The target is a tyrosine-type recombinase/integrase from Enterobacteriaceae, possibly a single domain of it, and belongs to a family of enzymes that cut and rejoin DNA. Its binding site is a stretch of helices and loops mixing charged, polar and aromatic side chains.

Target sequence: MDVLVTSPTLNVPYEAKSKSYGDYSATEMRKLVAHFKSLSGWKKWIPLLLAYTGTRRAEIAKLKRSDVRLDDDSQRYYIMIDDTKTEAGTRQVPLSLHLLDLGFMDYVEGFSADDSLFPELTNFNQITHFFHDVRETLEIPYLNDYGARRIVHSLRHTFITEARKTNELTPVQKVVGHEHSGEGQTQRYTHKFTVTNLLPVVDGICWD

Starting design, a 69-residue minibinder: MNNFTEEEMEDYRRALAFAEANPEIEKNAPLFVEWLRDVVAGRSAKDPALFTDDEQVQYDIVFYLLWRQ

This is the structural model for those sequences.
């Protein structure tokens, strides 16, 4: 006897109707990041990577050890995101000094080249489930004061909003892998950003 | 690619059933619900790693509502 189909809750229609998703505040981000820092494995590193790079969860969840590389010119470690379906998705994302100071390379160096960095993660929905458990534990509401929903993808939007305070649109878009015709120009990638050129985007993000 | 684990397929079947029972979900997540129909029917469907930002937001909405159940 299954009554789930016939008993919608009052919150399902309201939350499904929200027209937008929103950012986390700086205070909320500090709480989230402090909590993730206390954990281990993918429960620590996937959320921290999302918060400090603004990348997509699938891009991070698929990382192998061999995708973390050293750029000779900048001497900065970066992740190589290799999306075989689009050129905009294929990019080098520098690891911020904050991530490096937290010991991310110590974590990475525990793996062999062909290993997944997140071997215990078998289903991307585990990330969503875990994230909402954490958000509820930290008493961060699903809706902000404007009725905009906060979801895993909000970490990416919060990163973009913060990075844009001190960086031009194009370098931020390159880091997050966002194709944008902004300002009405259809400029196809007329220049390539180096890891060095992207350091200000990632290093300027601080959630302490 | 349609190489989802059985655990993933069970999640997608549950998500589709939930959306069909609650029409407001599809109204607010139409791209993802259509994707779920393709996956559950065994049709070719976009790899989730290639979701647009809109598709990823809709994914997140549906799985939040399931989590809350």
């Amino acid at each position: 006897m299954d009554v789930l189909v016939t008993s919608p809750t009052l919150n399902v229609p309201y939350e499904a109707k929200s027209k937008s998703y929103g950012d986390y505040s700086a205070t909320e981000m500090r709480k989230l990041v402090a909590h993730f820092k206390s954990l281990s494995g993918w429960k620590k590193w996937i959320p921290l990577l999302l918060a400090y790079t603004g990348t997509r969860r699938a891009e991070i969840a698929k990382l192998k050890r061999s995708d973390v590389r050293l750029d000779d010119d900048s001497q900065r470690y970066y992740i190589m995101i290799d999306d075989t379906k689009t050129e905009a998705g294929t990019r080098q994302v520098p690891l911020s000094l904050h991530l490096l100071d937290l010991g991310f390379m110590d974590y990475v160096e525990g793996f062999s080249a062909d290993d997944s960095l997140f071997p215990e993660l078998t289903n991307f929905n585990q990330i969503t489930h875990f994230f909402h458990d954490v958000r509820e534990t930290l008493e961060i509401p699903y809706l902000n004061d404007y009725g905009a929903r906060r979801i895993v993808h909000s970490l990416r939007h919060t990163f973009i909003t913060e990075a844009r305070k001190t960086n031009e649109l194009t370098p931020v878009q390159k880091v997050v892998g966002h194709e944008h015709s902004g300002e009405g120009q259809t400029q196809r990638y007329t220049h390539k950003f180096t890891v060095t050129n992207l350091l200000p985007v990632v290093d300027g993000i601080c959630w302490d | 690619m349609n190489n989802f684990t059985e655990e993933e397929m069970e999640d997608y079947r549950r998500a589709l059933a939930f959306a069909e029972a609650n029409p407001e979900i599809e109204k607010n997540a139409p791209l993802f619900v259509e994707w779920l129909r393709d996956v559950v029917a065994g049709r070719s469907a976009k790899d989730p790693a290639l979701f647009t930002d809109d598709e990823q937001v809709q994914y997140d909405i549906v799985f939040y509502l399931l989590w809350r159940q």

The binder's fourth helix makes most of the initial contacts, running from target R56 and R156, past H153, to H132 and E136. All structures and binding effects here are computed, and none is measured. Each candidate carries binder mutations and is compared with the parent sequence, the best design so far.

## Positions 47, 50 and 59

What happens when D47P, L50A and Y59K come together? The prediction is a large loss. In the parent, D47 pairs with target K62, L50 rests on target K85, and Y59 meets target R57 and N125. The candidate cannot be placed reliably on the target, so its contacts offer no explanation.

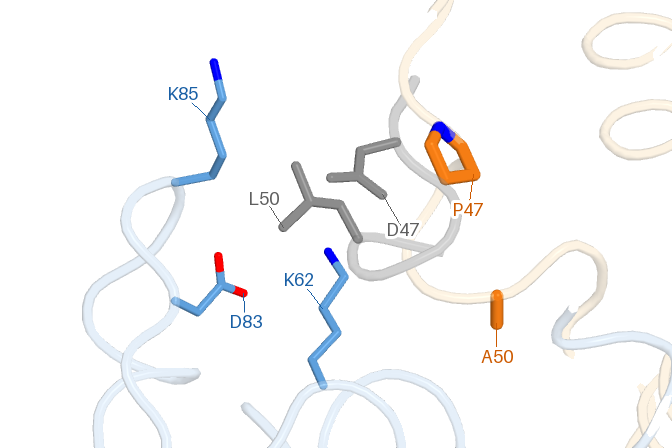
D47P and L50A on the earlier pose, near target K62, D83 and K85, with old side chains gray, new ones orange and target residues blue. These views use one predicted model apiece and draw its polar contacts as dashes; the description keeps to bonds found in a majority of the models.

## Position 61

How does I61W fare in helix 4? It comes out behind in the prediction. Tryptophan keeps the contact with target R149 and adds Y142, but the binder shifts and its D53 loses a salt bridge to target R56. The bulky ring may gain local contact at the expense of the wider fit.

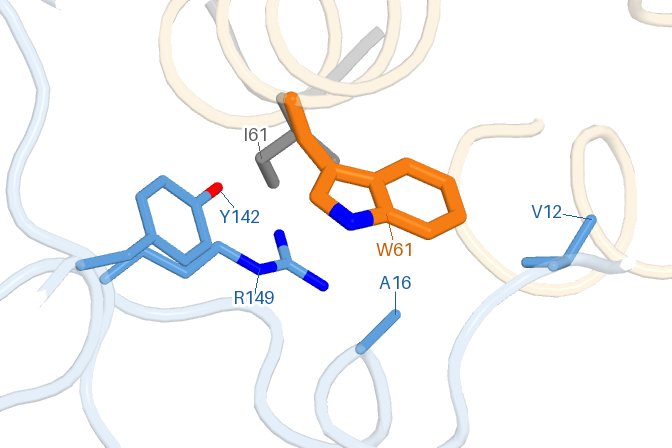
I61W near target Y142 and R149.

## Positions 3, 28, 61 and 67

What about N3R, N28K, I61V and W67Y? The predicted effect is negative. K28 finds a salt bridge with target E15, but Y67 touches only target H129, whereas tryptophan also reached H132, D133 and E136. The smaller ring is a plausible cause, though it is not tested alone.

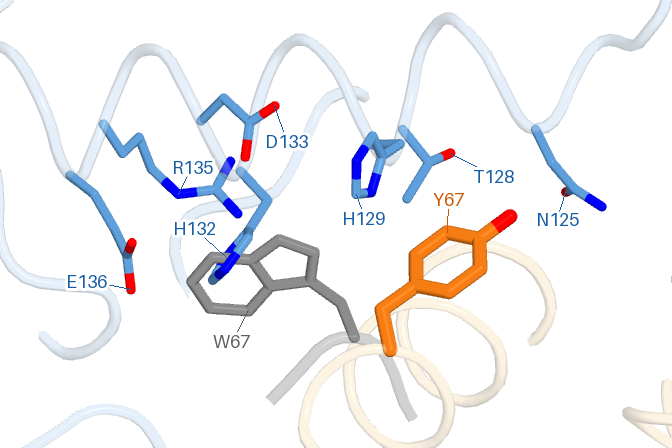
W67Y near target H129, H132, D133 and E136.

## Position 35

Does W35Y matter, at a helix 3 position with no stable target contact? It brings a predicted gain and enters the parent sequence. Tyrosine only grazes target F124, but the binder resettles: its F4, E8 and Y12 make new contacts with target N123, while E7 and D11 lose hydrogen bonds. The benefit is probably indirect.

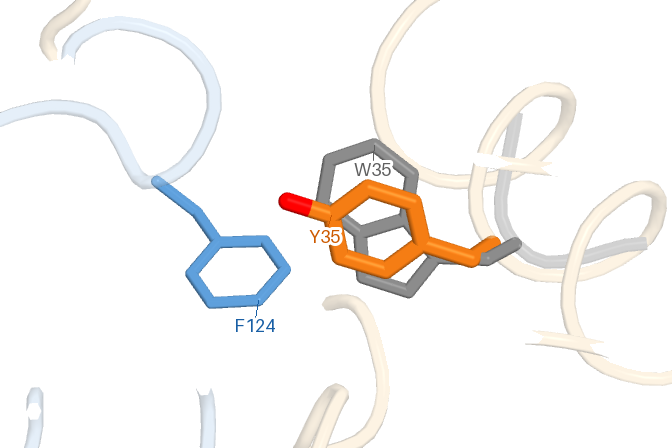
W35Y near target F124, with the old binder overlaid on the new pose.

## Position 25

What does I25T do in helix 2? It is expected to hurt. Isoleucine lies against target Y14, a contact that the smaller, polar threonine loses. The binder shifts and gives up its newly gained contacts with target N123, suggesting that this hydrophobic contact helps hold it in place.

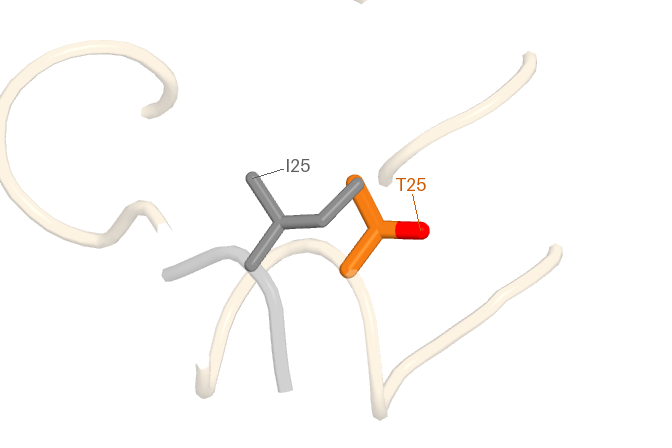
I25T, with the old binder overlaid on the new pose and no target residue close enough to draw.

## Positions 56, 63 and 66

How do Q56N, F63M and L66M affect helix 4? The prediction is essentially unchanged, and the parent stays. The shorter N56 keeps target H153 but loses R57 and F124, and M63 keeps target N125 but loses T128. Binder Y64 gains hydrogen bonds to target R135 and E136 as W67 loses contacts, so the changes may cancel.

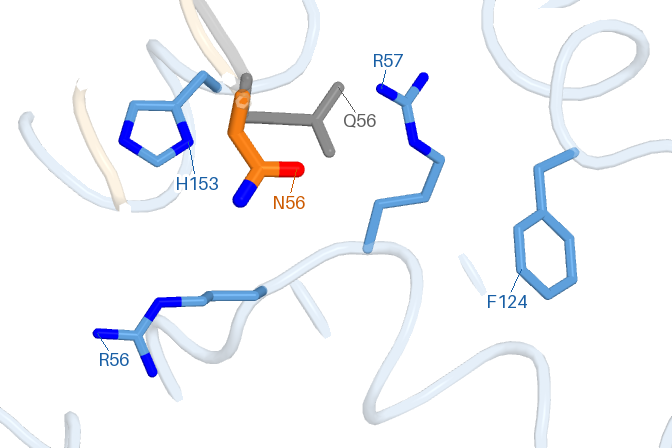
Q56N near target R57, F124 and H153.

## Position 53

Is D53E, which preserves the charge, an even exchange? It gives a predicted loss. Both acids form salt bridges with target R56 and R156, but glutamate trades packing on target H153 for a hydrogen bond and loses the bond to H178. The shorter aspartate seems to fit this cluster better.

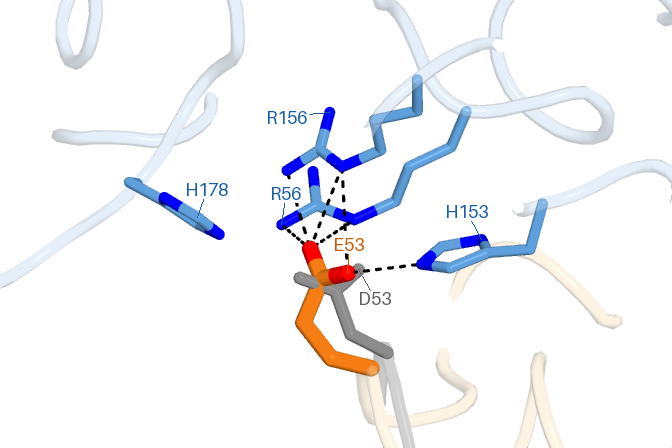
D53E among target R56, H153, R156 and H178.

## Positions 22, 23 and 68

What follows from N22D, P23L and R68I? The candidate falls far behind in the prediction. Position 22 loses target Y14, and I68 only brushes target H132. Binder Q56 and W67 also lose contacts. Replacing the proline might disturb the start of helix 2, but the three effects cannot be separated.

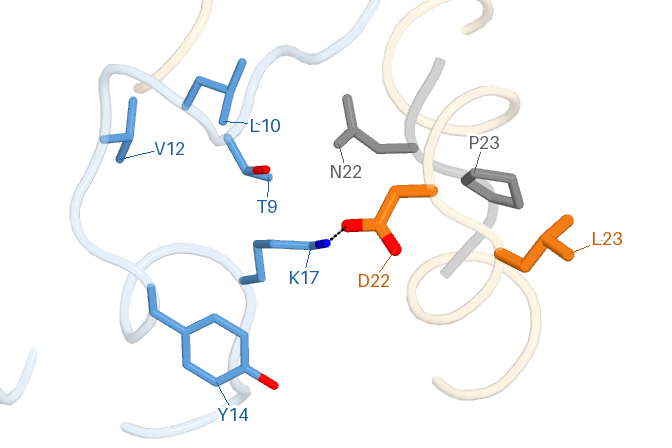
N22D and P23L near target L10, V12 and Y14.

## Positions 4, 31, 50 and 63

Where do F4L, L31A, L50Y and F63L lead? The predicted effect is strongly negative. Both leucines keep their predecessors' partners, and Y50 packs against target D83 and K85. Yet the binder shifts, and its Q56 and Y59 lose contacts. L31A could loosen the binder's own packing, though the contacts leave the cause open.

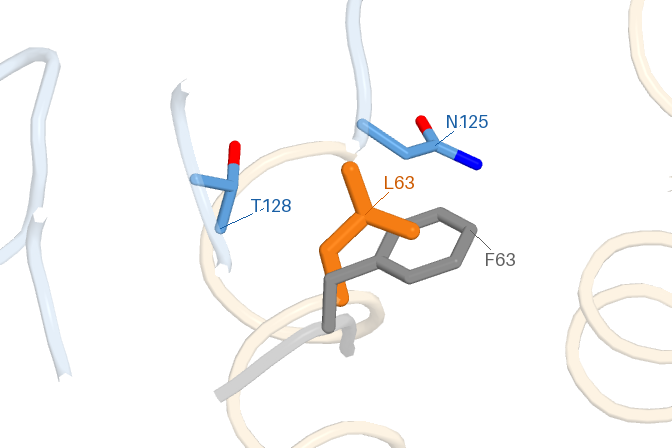
F63L beside target N125 and T128.

## Positions 2, 3 and 28

What do N2E, N3K and N28R change? Together they are expected to help, and all three carry forward. None of the asparagines held a lasting target contact. Now E2 packs on target N123 and hydrogen-bonds to the backbone of F124, while the K3 backbone bonds to target T122 and N123. R28 lightly touches target Y14, A16 and K17. The anchored N-terminus is a likely contributor, although no mutation is isolated.

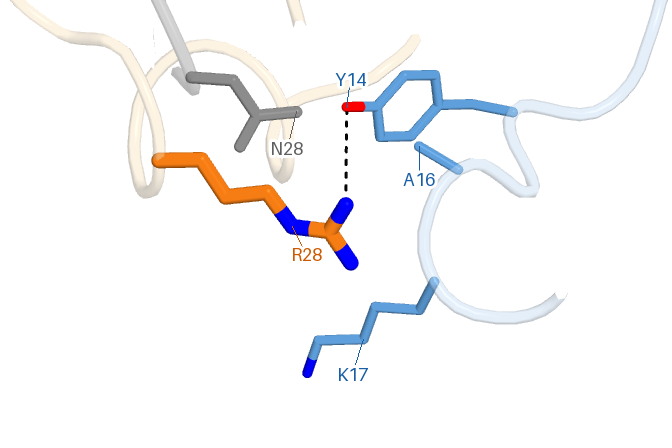
N28R near target Y14, A16 and K17.

## Positions 6, 14, 52 and 53

How does the binder respond to E6L, R14G, T52G and D53P? A large predicted loss follows. Proline gives up both salt bridges, to target R56 and R156, and the packing on H153. That probably accounts for much of the loss, though the two glycines may also make the binder more flexible.

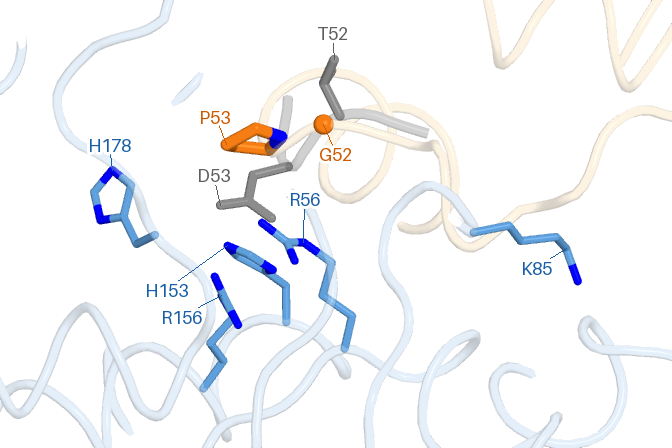
D53P and T52G near target R56, K85, H153 and R156.

## Positions 12, 59, 63 and 65

What is the effect of Y12H, Y59F, F63M and L65F? This candidate comes out ahead in the prediction and becomes the parent sequence. F65 covers target S7, P8 and L10, where leucine only skimmed L10. F59 loses its hydrogen bonds to target N125 but packs against R57, F124 and N125. M63 stays on target N125, while H12 retreats from it.

As in the earlier candidate with F63M, binder Y64 bonds to target R135 and E136 while W67 loses contacts. Binder R68 also pairs with target D133. Broader aromatic packing may explain the gain, but credit belongs to the set.

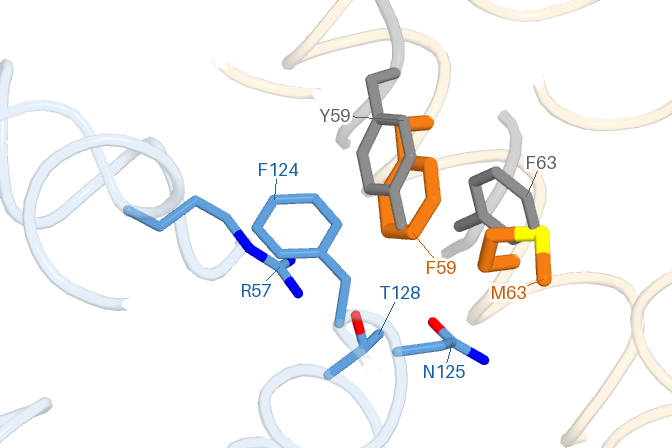
Y59F and F63M near target R57, F124, N125 and T128.

## Positions 57, 61, 65 and 69

And V57Y, I61N, F65Y and Q69V? They are expected to hurt badly. Y57 and N61 add hydrogen bonds to target R149, but Y57 loses target H153, N61 loses I151, and Y65 loses P8 and L10. The new polar contacts seem a poor substitute for that packing.

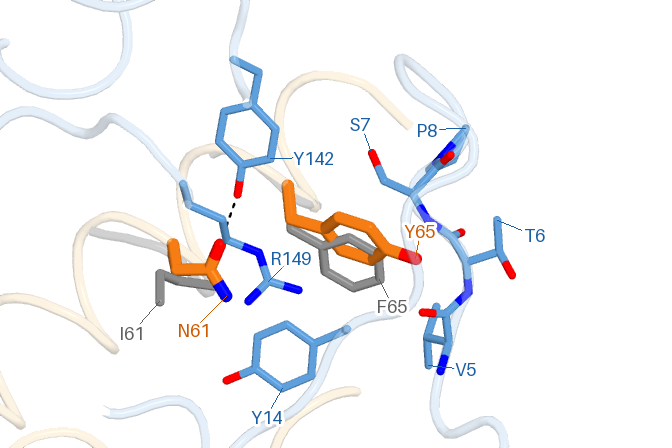
F65Y and I61N near target S7, P8, Y142 and R149.

## Position 28

What does R28F do on its own? It produces a large predicted loss. Arginine packs against target Y14, whereas phenylalanine finds no stable partner. The binder shifts, and its E2 and K3 lose bonds to target F124 and T122. A long, flexible side chain may suit this position better than a rigid ring.

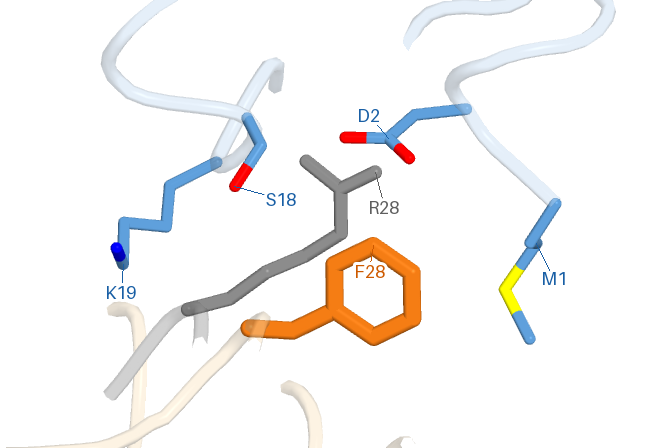
R28F near target M1, D2, S18 and K19, with the old binder overlaid on the new pose.

## Position 57

How does V57H compare? The predicted effect is sharply negative. Histidine keeps valine's partners, target Y21, I151 and H153, and adds a hydrogen bond to H157. However, the binder moves, its Q56 leaving target R57 and F124 and its F65 leaving target L10. As with the earlier tyrosine, the ring may be too large for this spot.

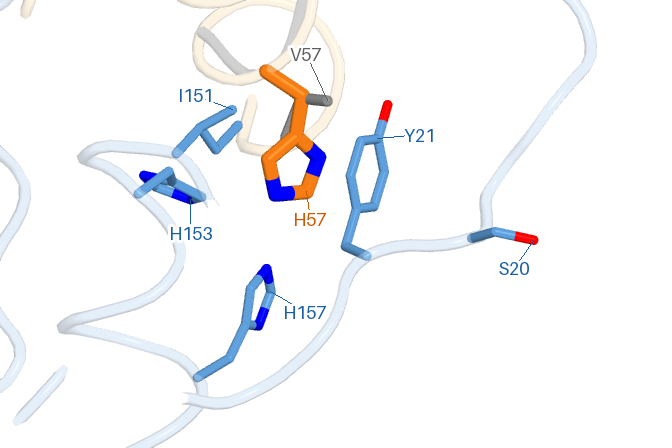
V57H among target Y21, I151, H153 and H157.

## Positions 12, 25, 64 and 69

What comes of H12N, I25M, Y64D and Q69F? The candidate lands far behind in the prediction. It takes a different pose, with D64 pairing with target R56 and R156, the parent's partners for D53. Tyrosine's contacts with target H132, R135, E136 and Y142 are gone, and M25 misses target Y14. The added acid may draw helix 4 out of register.

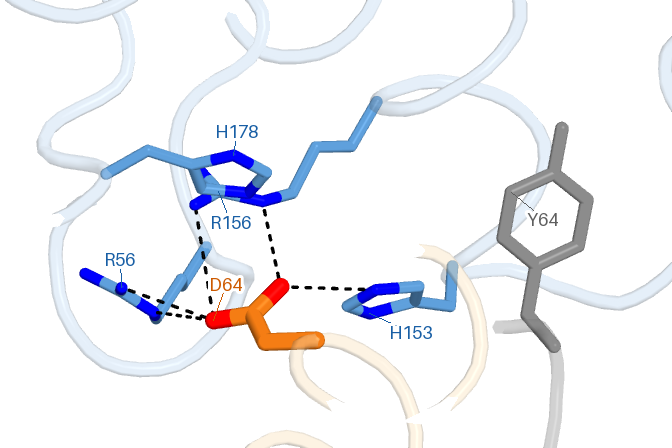
Y64D near target R56, H153 and R156, with the old binder overlaid on the new pose.

## Positions 3, 18, 28 and 69

How do K3Y, F18D, R28F and Q69Y work together? The result is a large predicted loss. Y3 keeps its backbone bonds and D18 hydrogen-bonds to target T9, but F28 rests on target K17 instead of Y14. R28F is a likely contributor given its result alone, and an acid in place of F18 could also weaken the fold.

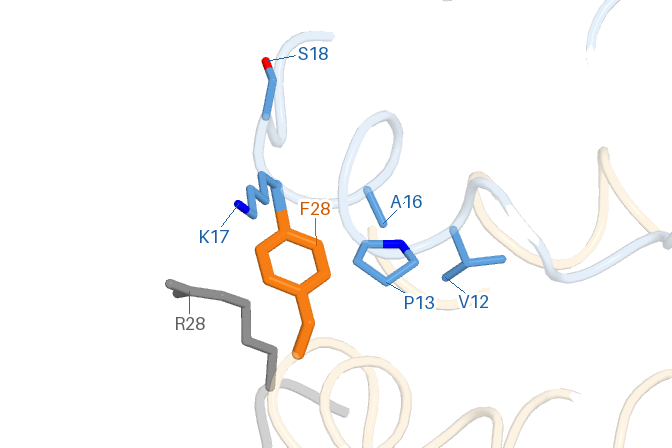
R28F near target A16, K17 and S18, with the old binder overlaid on the new pose.

## What the predictions favor

The best design carries N2E, N3K, Y12H, N28R, W35Y, Y59F, F63M and L65F. It comes out far ahead of the start in the prediction, with a confidently modelled interface.

Final sequence: MEKFTEEEMEDHRRALAFAEANPEIEKRAPLFVEYLRDVVAGRSAKDPALFTDDEQVQFDIVMYFLWRQ

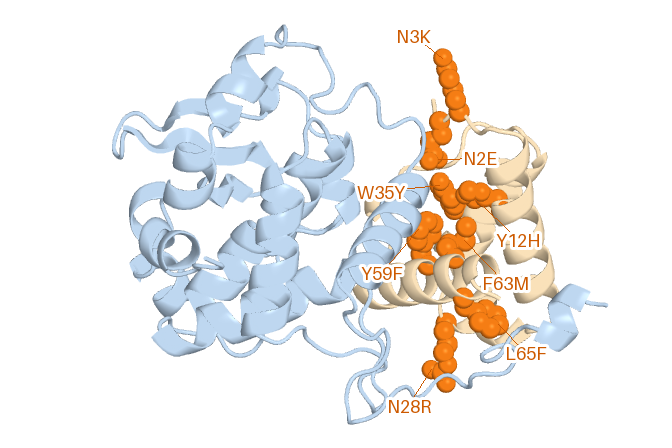
The final complex, with the target pale blue, the binder pale orange and side chains that differ from the start as orange spheres.

Helix 4 carries the modelled interface, with acids facing the target's arginines: D53 meets target R56 and R156, and D60 meets target R57. The predictions favor compact hydrophobic residues at binder positions 57 and 61, against target I151. The best design places aromatic rings at 59, 64 and 65, against target F124, Y142 and P8 respectively, and R68 opposite target D133 and E136, though these are never varied alone.

Outside that helix, the predictions favor I25 and R28 against target Y14, tyrosine at 35, and an N-terminus that hydrogen-bonds along target T122 to F124. They disfavor a longer acid at 53, bulky rings at 57 or 61, threonine at 25 and phenylalanine at 28. Above all, they caution against gaining one local contact while displacing the rest of the binder.